The starting design is a 116-residue nanobody modelled against a nuclear transport factor 2 family protein from Paenibacillus.

Target sequence: MADGIAGKEDFVITCEEDCGNAPKKELLKRLHIALAGMDTQFMNENFTDGIQMSYVGERIVHGKDQVIESLCQVKYGKTAELHIHHLITHGSTGAADGILVFDDRKRLAFCNVYRFSSTLNAAKIKEITSYFIPLSE

Starting nanobody: QVQLQESGGGLVQAGGSLRLSCAASGNTSSIFYMGWYRQAPGKEREFVAGIFLVFTDYADSVKGRFTISRDNAKNTVYLQMNSLKPEDTAVYYCAAGKGSGTVSYWGQGTQVTVSS

Predicted complex (target, then binder):
């Protein structure tokens, strides 16, 4: 475990490599913690009103409220662990991959690609492309 | 080894409502898709509703009348059936699997009968 973080949440958080060594990396790390813990206020503050989210292989969701609602449905139970393996940013683009582990031992791999509204540190997320892959034991 | 147990079937008058439940037990760690299928006498088993990741899907014949939902904590899926019609009469089967629309396990079925 290269870099673990004990937050306010009831689940274990790890983040490998250079987590948080840049403002957009720190934002994406906090976003994944918010997704795993269902902190919708953080999402509401950091998404553009017209955000689009593509669940690759399924469908595209448009609009901030609809995207947040859809993200709350990803969890299959109480989150037990969040493992962020890689977290990369460049300009107005970012990506993170890792694994969510639920309390019933389900494991869901993810790769999320983000587009920010600008290269500025305060820019909001305008687009998410997500690959979710159920894992076997 | 996964077992699926349906409940909530029965006899109801047209226009009425029923709620089906299906609880998965055993090693549920590979169960990400759950759905409902039905089979009327002399007909093929057909898809009714399914839930996978963040999305629900419905057969056209039940859209607007049936709602599938999931209890996050219990590996249980529900089918709320409103505005029931005689053509909804069938044995309803719970199904489960790893991928969207992929069925690895079936329940034993529960009879739903809608009288006119």
């Amino acid at each position: 475990m290269a870099d673990g973080i004990a937050g306010k949440e009831d689940f274990v958080i790890t983040c490998e490599e250079d987590c948080g060594n840049a403002p957009k990396k720190e934002l994406l790390k906090r976003l994944h913690i918010a997704l795993a813990g269902m902190d919708t206020q953080f999402m509401n503050e950091n998404f553009t009103d017209g955000i689009q989210m593509s669940y690759v292989g399924e469908r595209i969701v448009h609009g901030k409220d609809q995207v947040i609602e859809s993200l709350c449905q990803v969890k299959y139970g109480k989150t037990a662990e969040l493992h962020i393996h890689h977290l990369i940013t460049h300009g107005s683009t970012g990506a993170a991959d890792g694994i969510l582990v639920f309390d019933d031992r389900k494991r869901l791999a993810f790769c999320n690609v983000y587009r920010f509204s600008s290269t500025l540190n305060a820019a909001k997320i305008k687009e998410i492309t997500s690959y979710f892959i159920p894992l076997s034991e | 080894q996964v077992q699926l147990q349906e409940s909530g079937g029965g006899l109801v008058q047209a226009g009425g409502s029923l709620r089906l439940s299906c609880a998965a037990s055993g090693n549920t760690s590979s169960i990400f898709y759950m759905g409902w299928y039905r089979q009327a006498p002399g007909k093929e088993r057909e898809f009714v509703a399914g839930i996978f990741l963040v999305f629900t899907d419905y057969a056209d014949s039940v859209k607007g009348r049936f709602t599938i939902s999931r209890d996050n904590a219990k590996n249980t899926v529900y089918l709320q059936m409103n505005s029931l019609k005689p053509e909804d009469t069938a044995v309803y089967y719970c199904a489960a699997g790893k991928g969207s629309g992929t069925v690895s396990y079936w329940g034993q079925g529960t009879q739903v009968t809608v009288s006119s």

Numbering runs sequentially along each chain, with no antibody scheme. All structures are computed, and every statement about binding is a prediction from the modelled interface rather than a measurement.

The nanobody's CDR2 lies across target strands and a neighbouring helix, with L53, V54 and F55 making largely nonpolar contacts. In CDR1, F32 rests against target Y76, K106, L108 and P134, while K98 in CDR3 reaches target residues 134 to 136. Each round modifies the incumbent, the best design so far, and is judged against it.

## Round 1: G99R

Swap in G99R and the nanobody is predicted to bind much like the incumbent. Neither glycine nor arginine at this CDR3 position keeps a steady contact with the target, so the new charge apparently has no partner. The starting design stays.

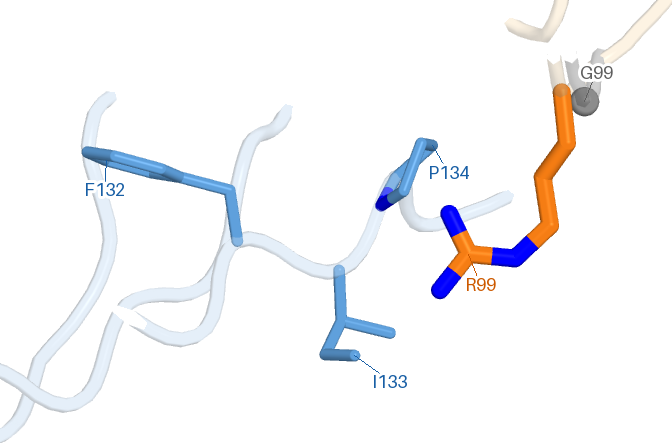
G99R near target F132, I133 and P134, with the old side chain in gray, the new in orange and target residues in blue. Throughout, dashed lines are the polar contacts of just the one model drawn; the text goes by what most predictions agree on, which may be fewer bonds.

## Round 2: S29D

Relative to the incumbent, S29D makes the predicted interaction far weaker. The CDR1 serine lies against target R105 and E137 and hydrogen-bonds to the latter. With aspartate, the nanobody cannot be placed reliably. Repulsion from target E137 or D104 is a plausible cause, and the substitution is dropped.

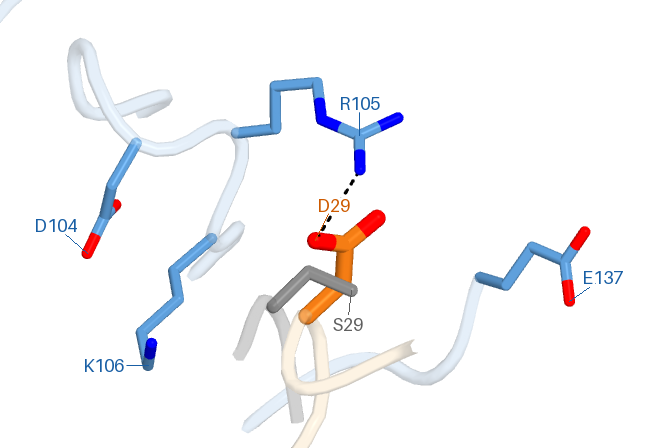
S29D with target D104, R105, K106 and E137.

## Round 3: F55W

F55W likely leaves complex formation about unchanged, and is not kept. The phenylalanine covers target Y55, E58, R59 and V61. Tryptophan hydrogen-bonds to target E58 but leaves Y55 and V61. Elsewhere, binder N72 gains a hydrogen bond, while binder F52 loses target E58 and binder D57 loses its salt bridge to target R59. The gains and losses seem to cancel.

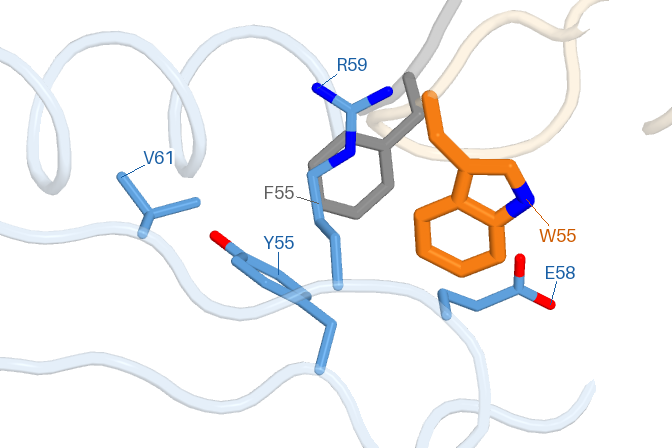
F55W with target Y55, E58, R59 and V61.

## Round 4: N27D, L53S and S100P

With N27D, L53S and S100P, the nanobody ends up a far weaker predicted binder, and all are discarded. No dependable pose emerges. Binder N27 and S100 only graze the target, whereas L53 nestles against target Y76, L108 and F132. A small, polar serine would give up that hydrophobic contact, making it a natural suspect, though the substitutions cannot be separated.

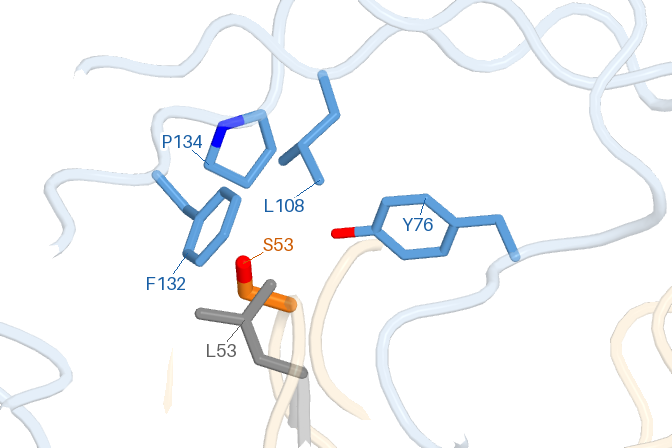
L53S with target Y76, L108, F132 and P134.

## Round 5: D57N

D57N makes the modelled interaction neither stronger nor weaker, so the incumbent stands. The CDR2 salt bridge to target R59 becomes a neutral hydrogen bond, while binder T56 and N72 gain hydrogen bonds to target R59 and the K75 backbone, respectively. A polar partner for that arginine appears sufficient, even without a charge.

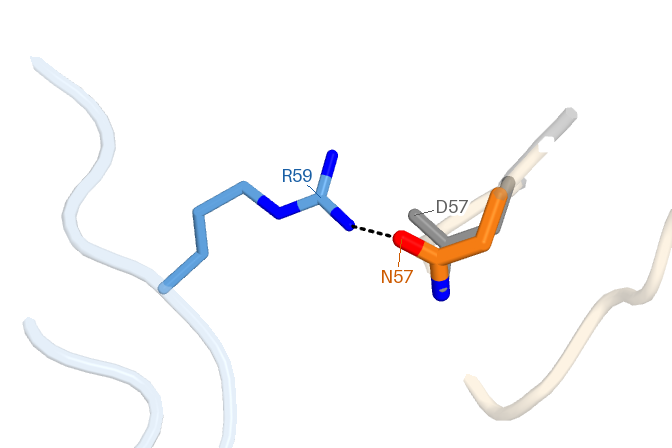
D57N with target R59.

## Round 6: S100R

S100R likely favors complex formation. Serine hardly reaches target E58, but the longer arginine lies along it and forms a salt bridge. This also brings positive charge near target R59, a cost the new pairing seems to outweigh. The variant becomes the incumbent.

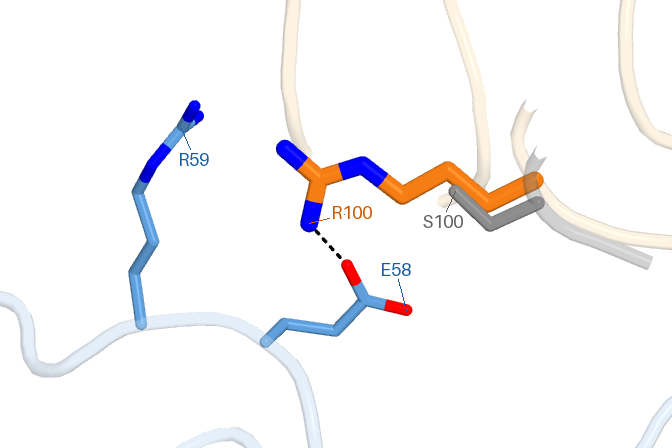
S100R with target E58 and R59.

## Round 7: S29L, K98Y and R100N

Introduce S29L, K98Y and R100N, and predicted binding falls sharply. The complex has no trustworthy pose. Asparagine cannot keep binder R100's salt bridge, tyrosine replaces a lysine that hydrogen-bonds to target S136, and leucine adds bulk beside target R105. Any could contribute, and none is kept.

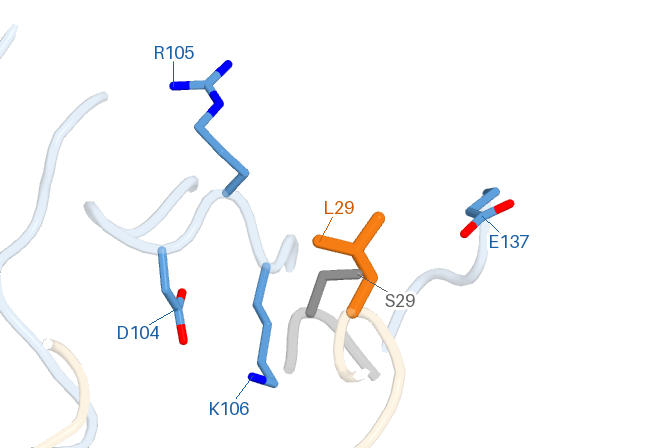
S29L with target D104, R105, K106 and E137.

## Round 8: N27D, S29A and L53R

Against the incumbent, N27D, S29A and L53R make the predicted interaction much weaker. The nanobody adopts a different pose. Binder R53 leaves the leucine's partners, target L108 and F132, and forms a salt bridge with target E58. Binder A29 moves from target R105 to a backbone hydrogen bond with R59, and binder D27 finds no lasting contact. New contacts need not make up for a lost arrangement, and the set is rejected.

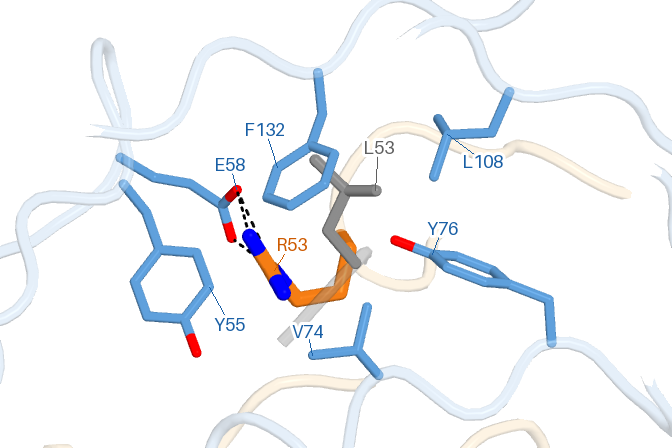
L53R with target Y55, E58, V74, Y76, L108 and F132.

## Round 9: L53Y, V54I and F55L

Together, L53Y, V54I and F55L likely disfavor complex formation strongly, and are discarded. The pose becomes uncertain. The original residues form a continuous nonpolar stretch, with V54 against target Y55, S70, Q73 and V74. The replacements are still largely hydrophobic, which suggests that shape matters too, without showing which position is sensitive.

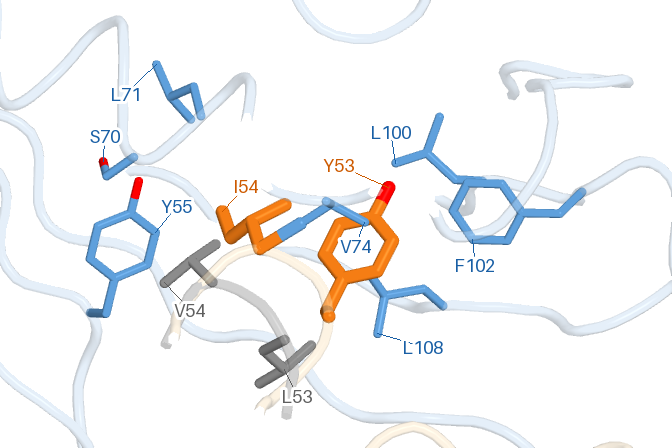
L53Y and V54I with target Y55, S70, L71, V74, L100, F102 and L108.

## Round 10: F52D

Swap in F52D and the nanobody is expected to bind more weakly. A ring touching target E58 and P134 gives way to a negative charge near E58. Binder N72 gains a hydrogen bond, but binder S29, V54 and N75 lose contacts with target R105, Q73 and D104, respectively. Lost packing and repulsion probably both count, and phenylalanine stays.

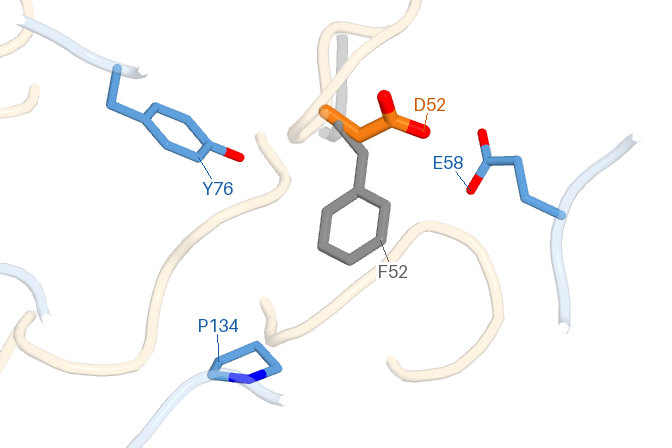
F52D with target E58, Y76 and P134.

## Round 11: F52V, L53I and T56V

Compared with the incumbent, F52V, L53I and T56V greatly weaken the predicted interaction, leaving no reliable pose. Valine removes the ring beside target P134, isoleucine reshapes the contact with target Y76, and binder T56 only brushes target R59. Both new residues at 52 and 53 branch close to the backbone and may fit poorly, but no single cause is established. None goes forward.

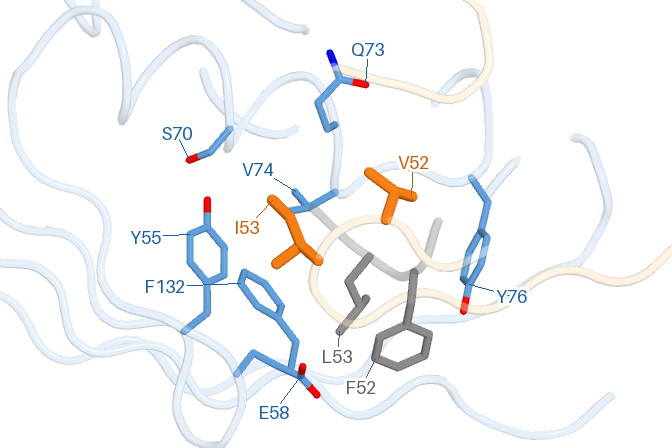
L53I and F52V with target Y55, E58, S70, Q73, V74, Y76 and F132.

## Round 12: S29V, I31W and R100Y

S29V, I31W and R100Y likely disfavor complex formation by a wide margin, and are dropped. The nanobody has no well-defined placement. Binder I31 holds target K106 through its backbone, which a bulky tryptophan might displace. Valine enlarges the residue beside target R105, and tyrosine forfeits the salt bridge to target E58. Their shares of the loss are unknown.

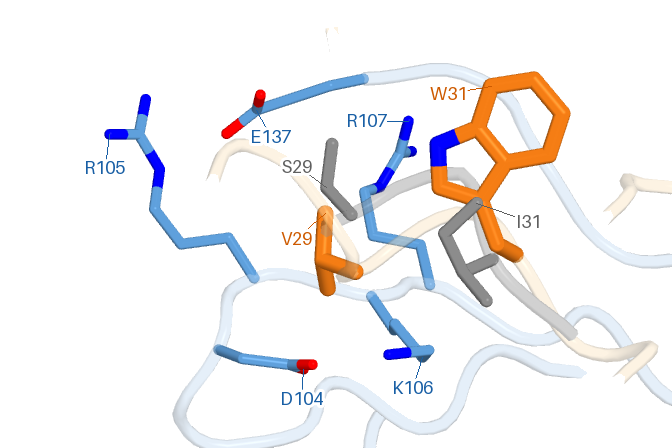
S29V and I31W, laid onto the earlier design's pose, with target D104, R105, K106, R107 and E137.

## Round 13: R100D

With R100D, the nanobody becomes a far weaker predicted binder and loses its defined pose. Reversing the charge removes the salt bridge and would set one acid against another, target E58. Read alongside round 6, this suggests that E58 matters more to this position than neighbouring target R59 does. Arginine stays.

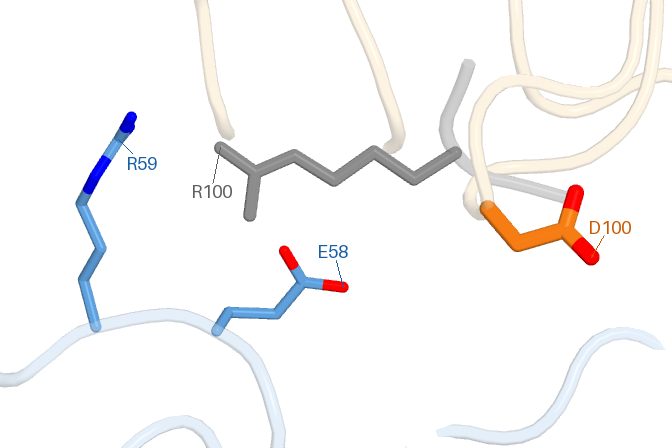
R100D, laid onto the earlier design's pose, with target E58 and R59.

## Round 14: F52Y

F52Y leaves the predicted interaction about as strong as the incumbent's, and is not adopted. Tyrosine still lies against target E58, though the contact with P134 lapses. Given the result with aspartate, an uncharged ring seems to suit this spot, and the hydroxyl adds no evident benefit.

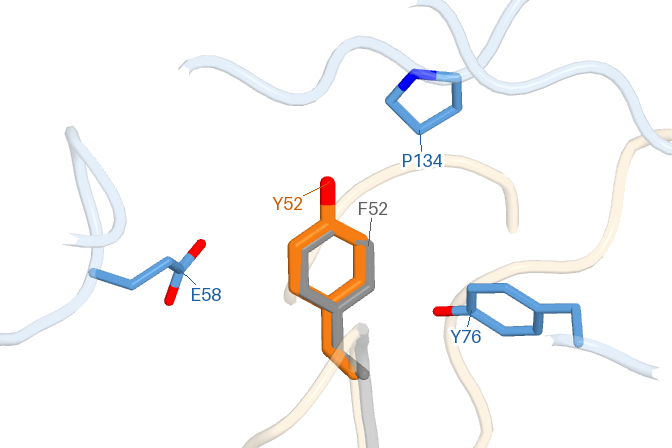
F52Y with target E58, Y76 and P134.

## Round 15: N27Y, T28R and K98Y

N27Y, T28R and K98Y likely make complex formation far less favorable, and no convincing pose remains. Binder N27 is peripheral, but T28 hydrogen-bonds to target D104 and, through its backbone, to K106. Arginine could disturb that fit. K98Y again accompanies a large loss, as in round 7, but neither round isolates it. The incumbent is unchanged.

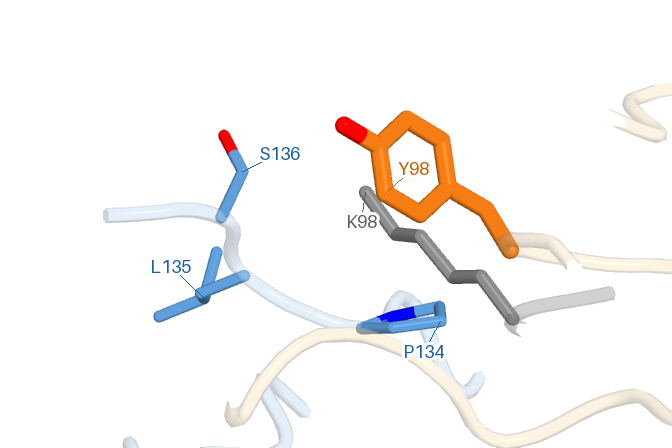
K98Y with target P134, L135 and S136.

## Round 16: K98H

Swap in K98H and the nanobody ends up a stronger predicted binder. Histidine keeps the lysine's contact with target P134 and L135, and trades the hydrogen bond to S136 for one to the P134 backbone. A compact polar ring may fit here better than a flexible chain. Although binder V54 loses touch with target S70, this variant becomes the incumbent.

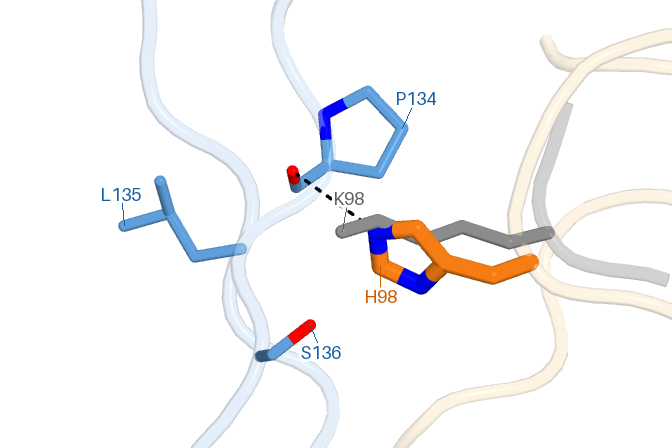
K98H with target P134, L135 and S136.

## Round 17: S29E

Relative to the incumbent, S29E weakens the predicted interaction. Glutamate keeps the serine's contact with target R105 and adds a salt bridge to it. However, binder T28 loses its hydrogen bond to target D104, and binder F32 slips off target L108. As with aspartate, an acid here seems to unsettle CDR1, perhaps because target acids are also close. Serine stays.

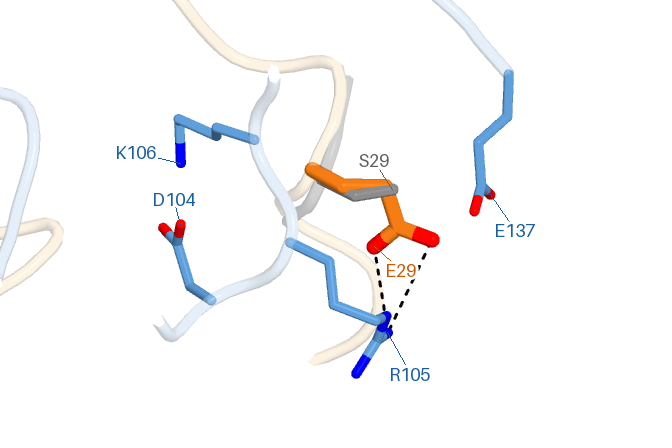
S29E with target D104, R105, K106 and E137.

## Round 18: I31V, T56A and G99R

I31V, T56A and G99R together likely favor complex formation, and all are kept. Binder V31 preserves the backbone hydrogen bond to target K106. Binder A56 makes one to target R59, where threonine had no steady contact, and binder R99 just skims target I133 and P134.

Nearby, binder V54 regains target S70, F55 regains target V61 and D57 recovers its salt bridge to target R59, while binder L53 loses target L108. CDR2 may be seating better, but no single substitution earns the credit. G99R alone was neutral in an earlier background.

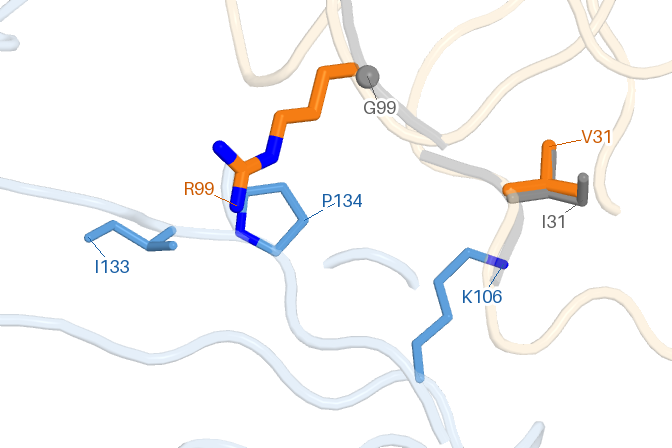
I31V and G99R with target K106, I133 and P134.

## The final design

The best design overall carries I31V, T56A, K98H, G99R and S100R. It is predicted to bind far better than the starting nanobody, with moderate confidence in the modelled interface.

Final nanobody: QVQLQESGGGLVQAGGSLRLSCAASGNTSSVFYMGWYRQAPGKEREFVAGIFLVFADYADSVKGRFTISRDNAKNTVYLQMNSLKPEDTAVYYCAAGHRRGTVSYWGQGTQVTVSS

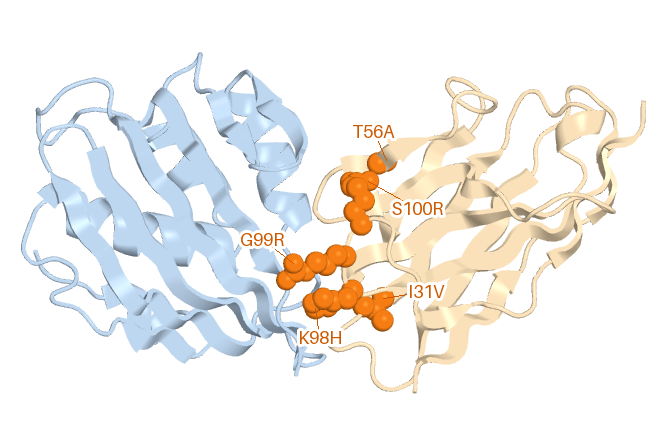
The final complex, with the target in pale blue, the binder in pale orange and side chains that differ from the start as orange spheres.

## What this target wants

The predictions favor keeping a nonpolar core: binder F32 and L53 against target Y76, V54 against the helix bearing target V74, and F55 across target Y55 and V61. Every variant replacing L53 fares much worse, though always with other substitutions present. Binder positions 52 and 55 each tolerate another aromatic ring.

Around that core, the models favor arginine at binder 100 to pair with target E58, histidine at 98 against target P134, and aspartate or asparagine at 57 for target R59. In CDR1, they favor retaining the small serine at 29 and the backbone hydrogen bonds from 28 and 31 to target K106.

They disfavor acids at binder positions 29, 52 and 100, even when one finds a salt bridge, and they disfavor reshaping several core CDR2 side chains at once. A new contact appears most useful when the surrounding packing survives it.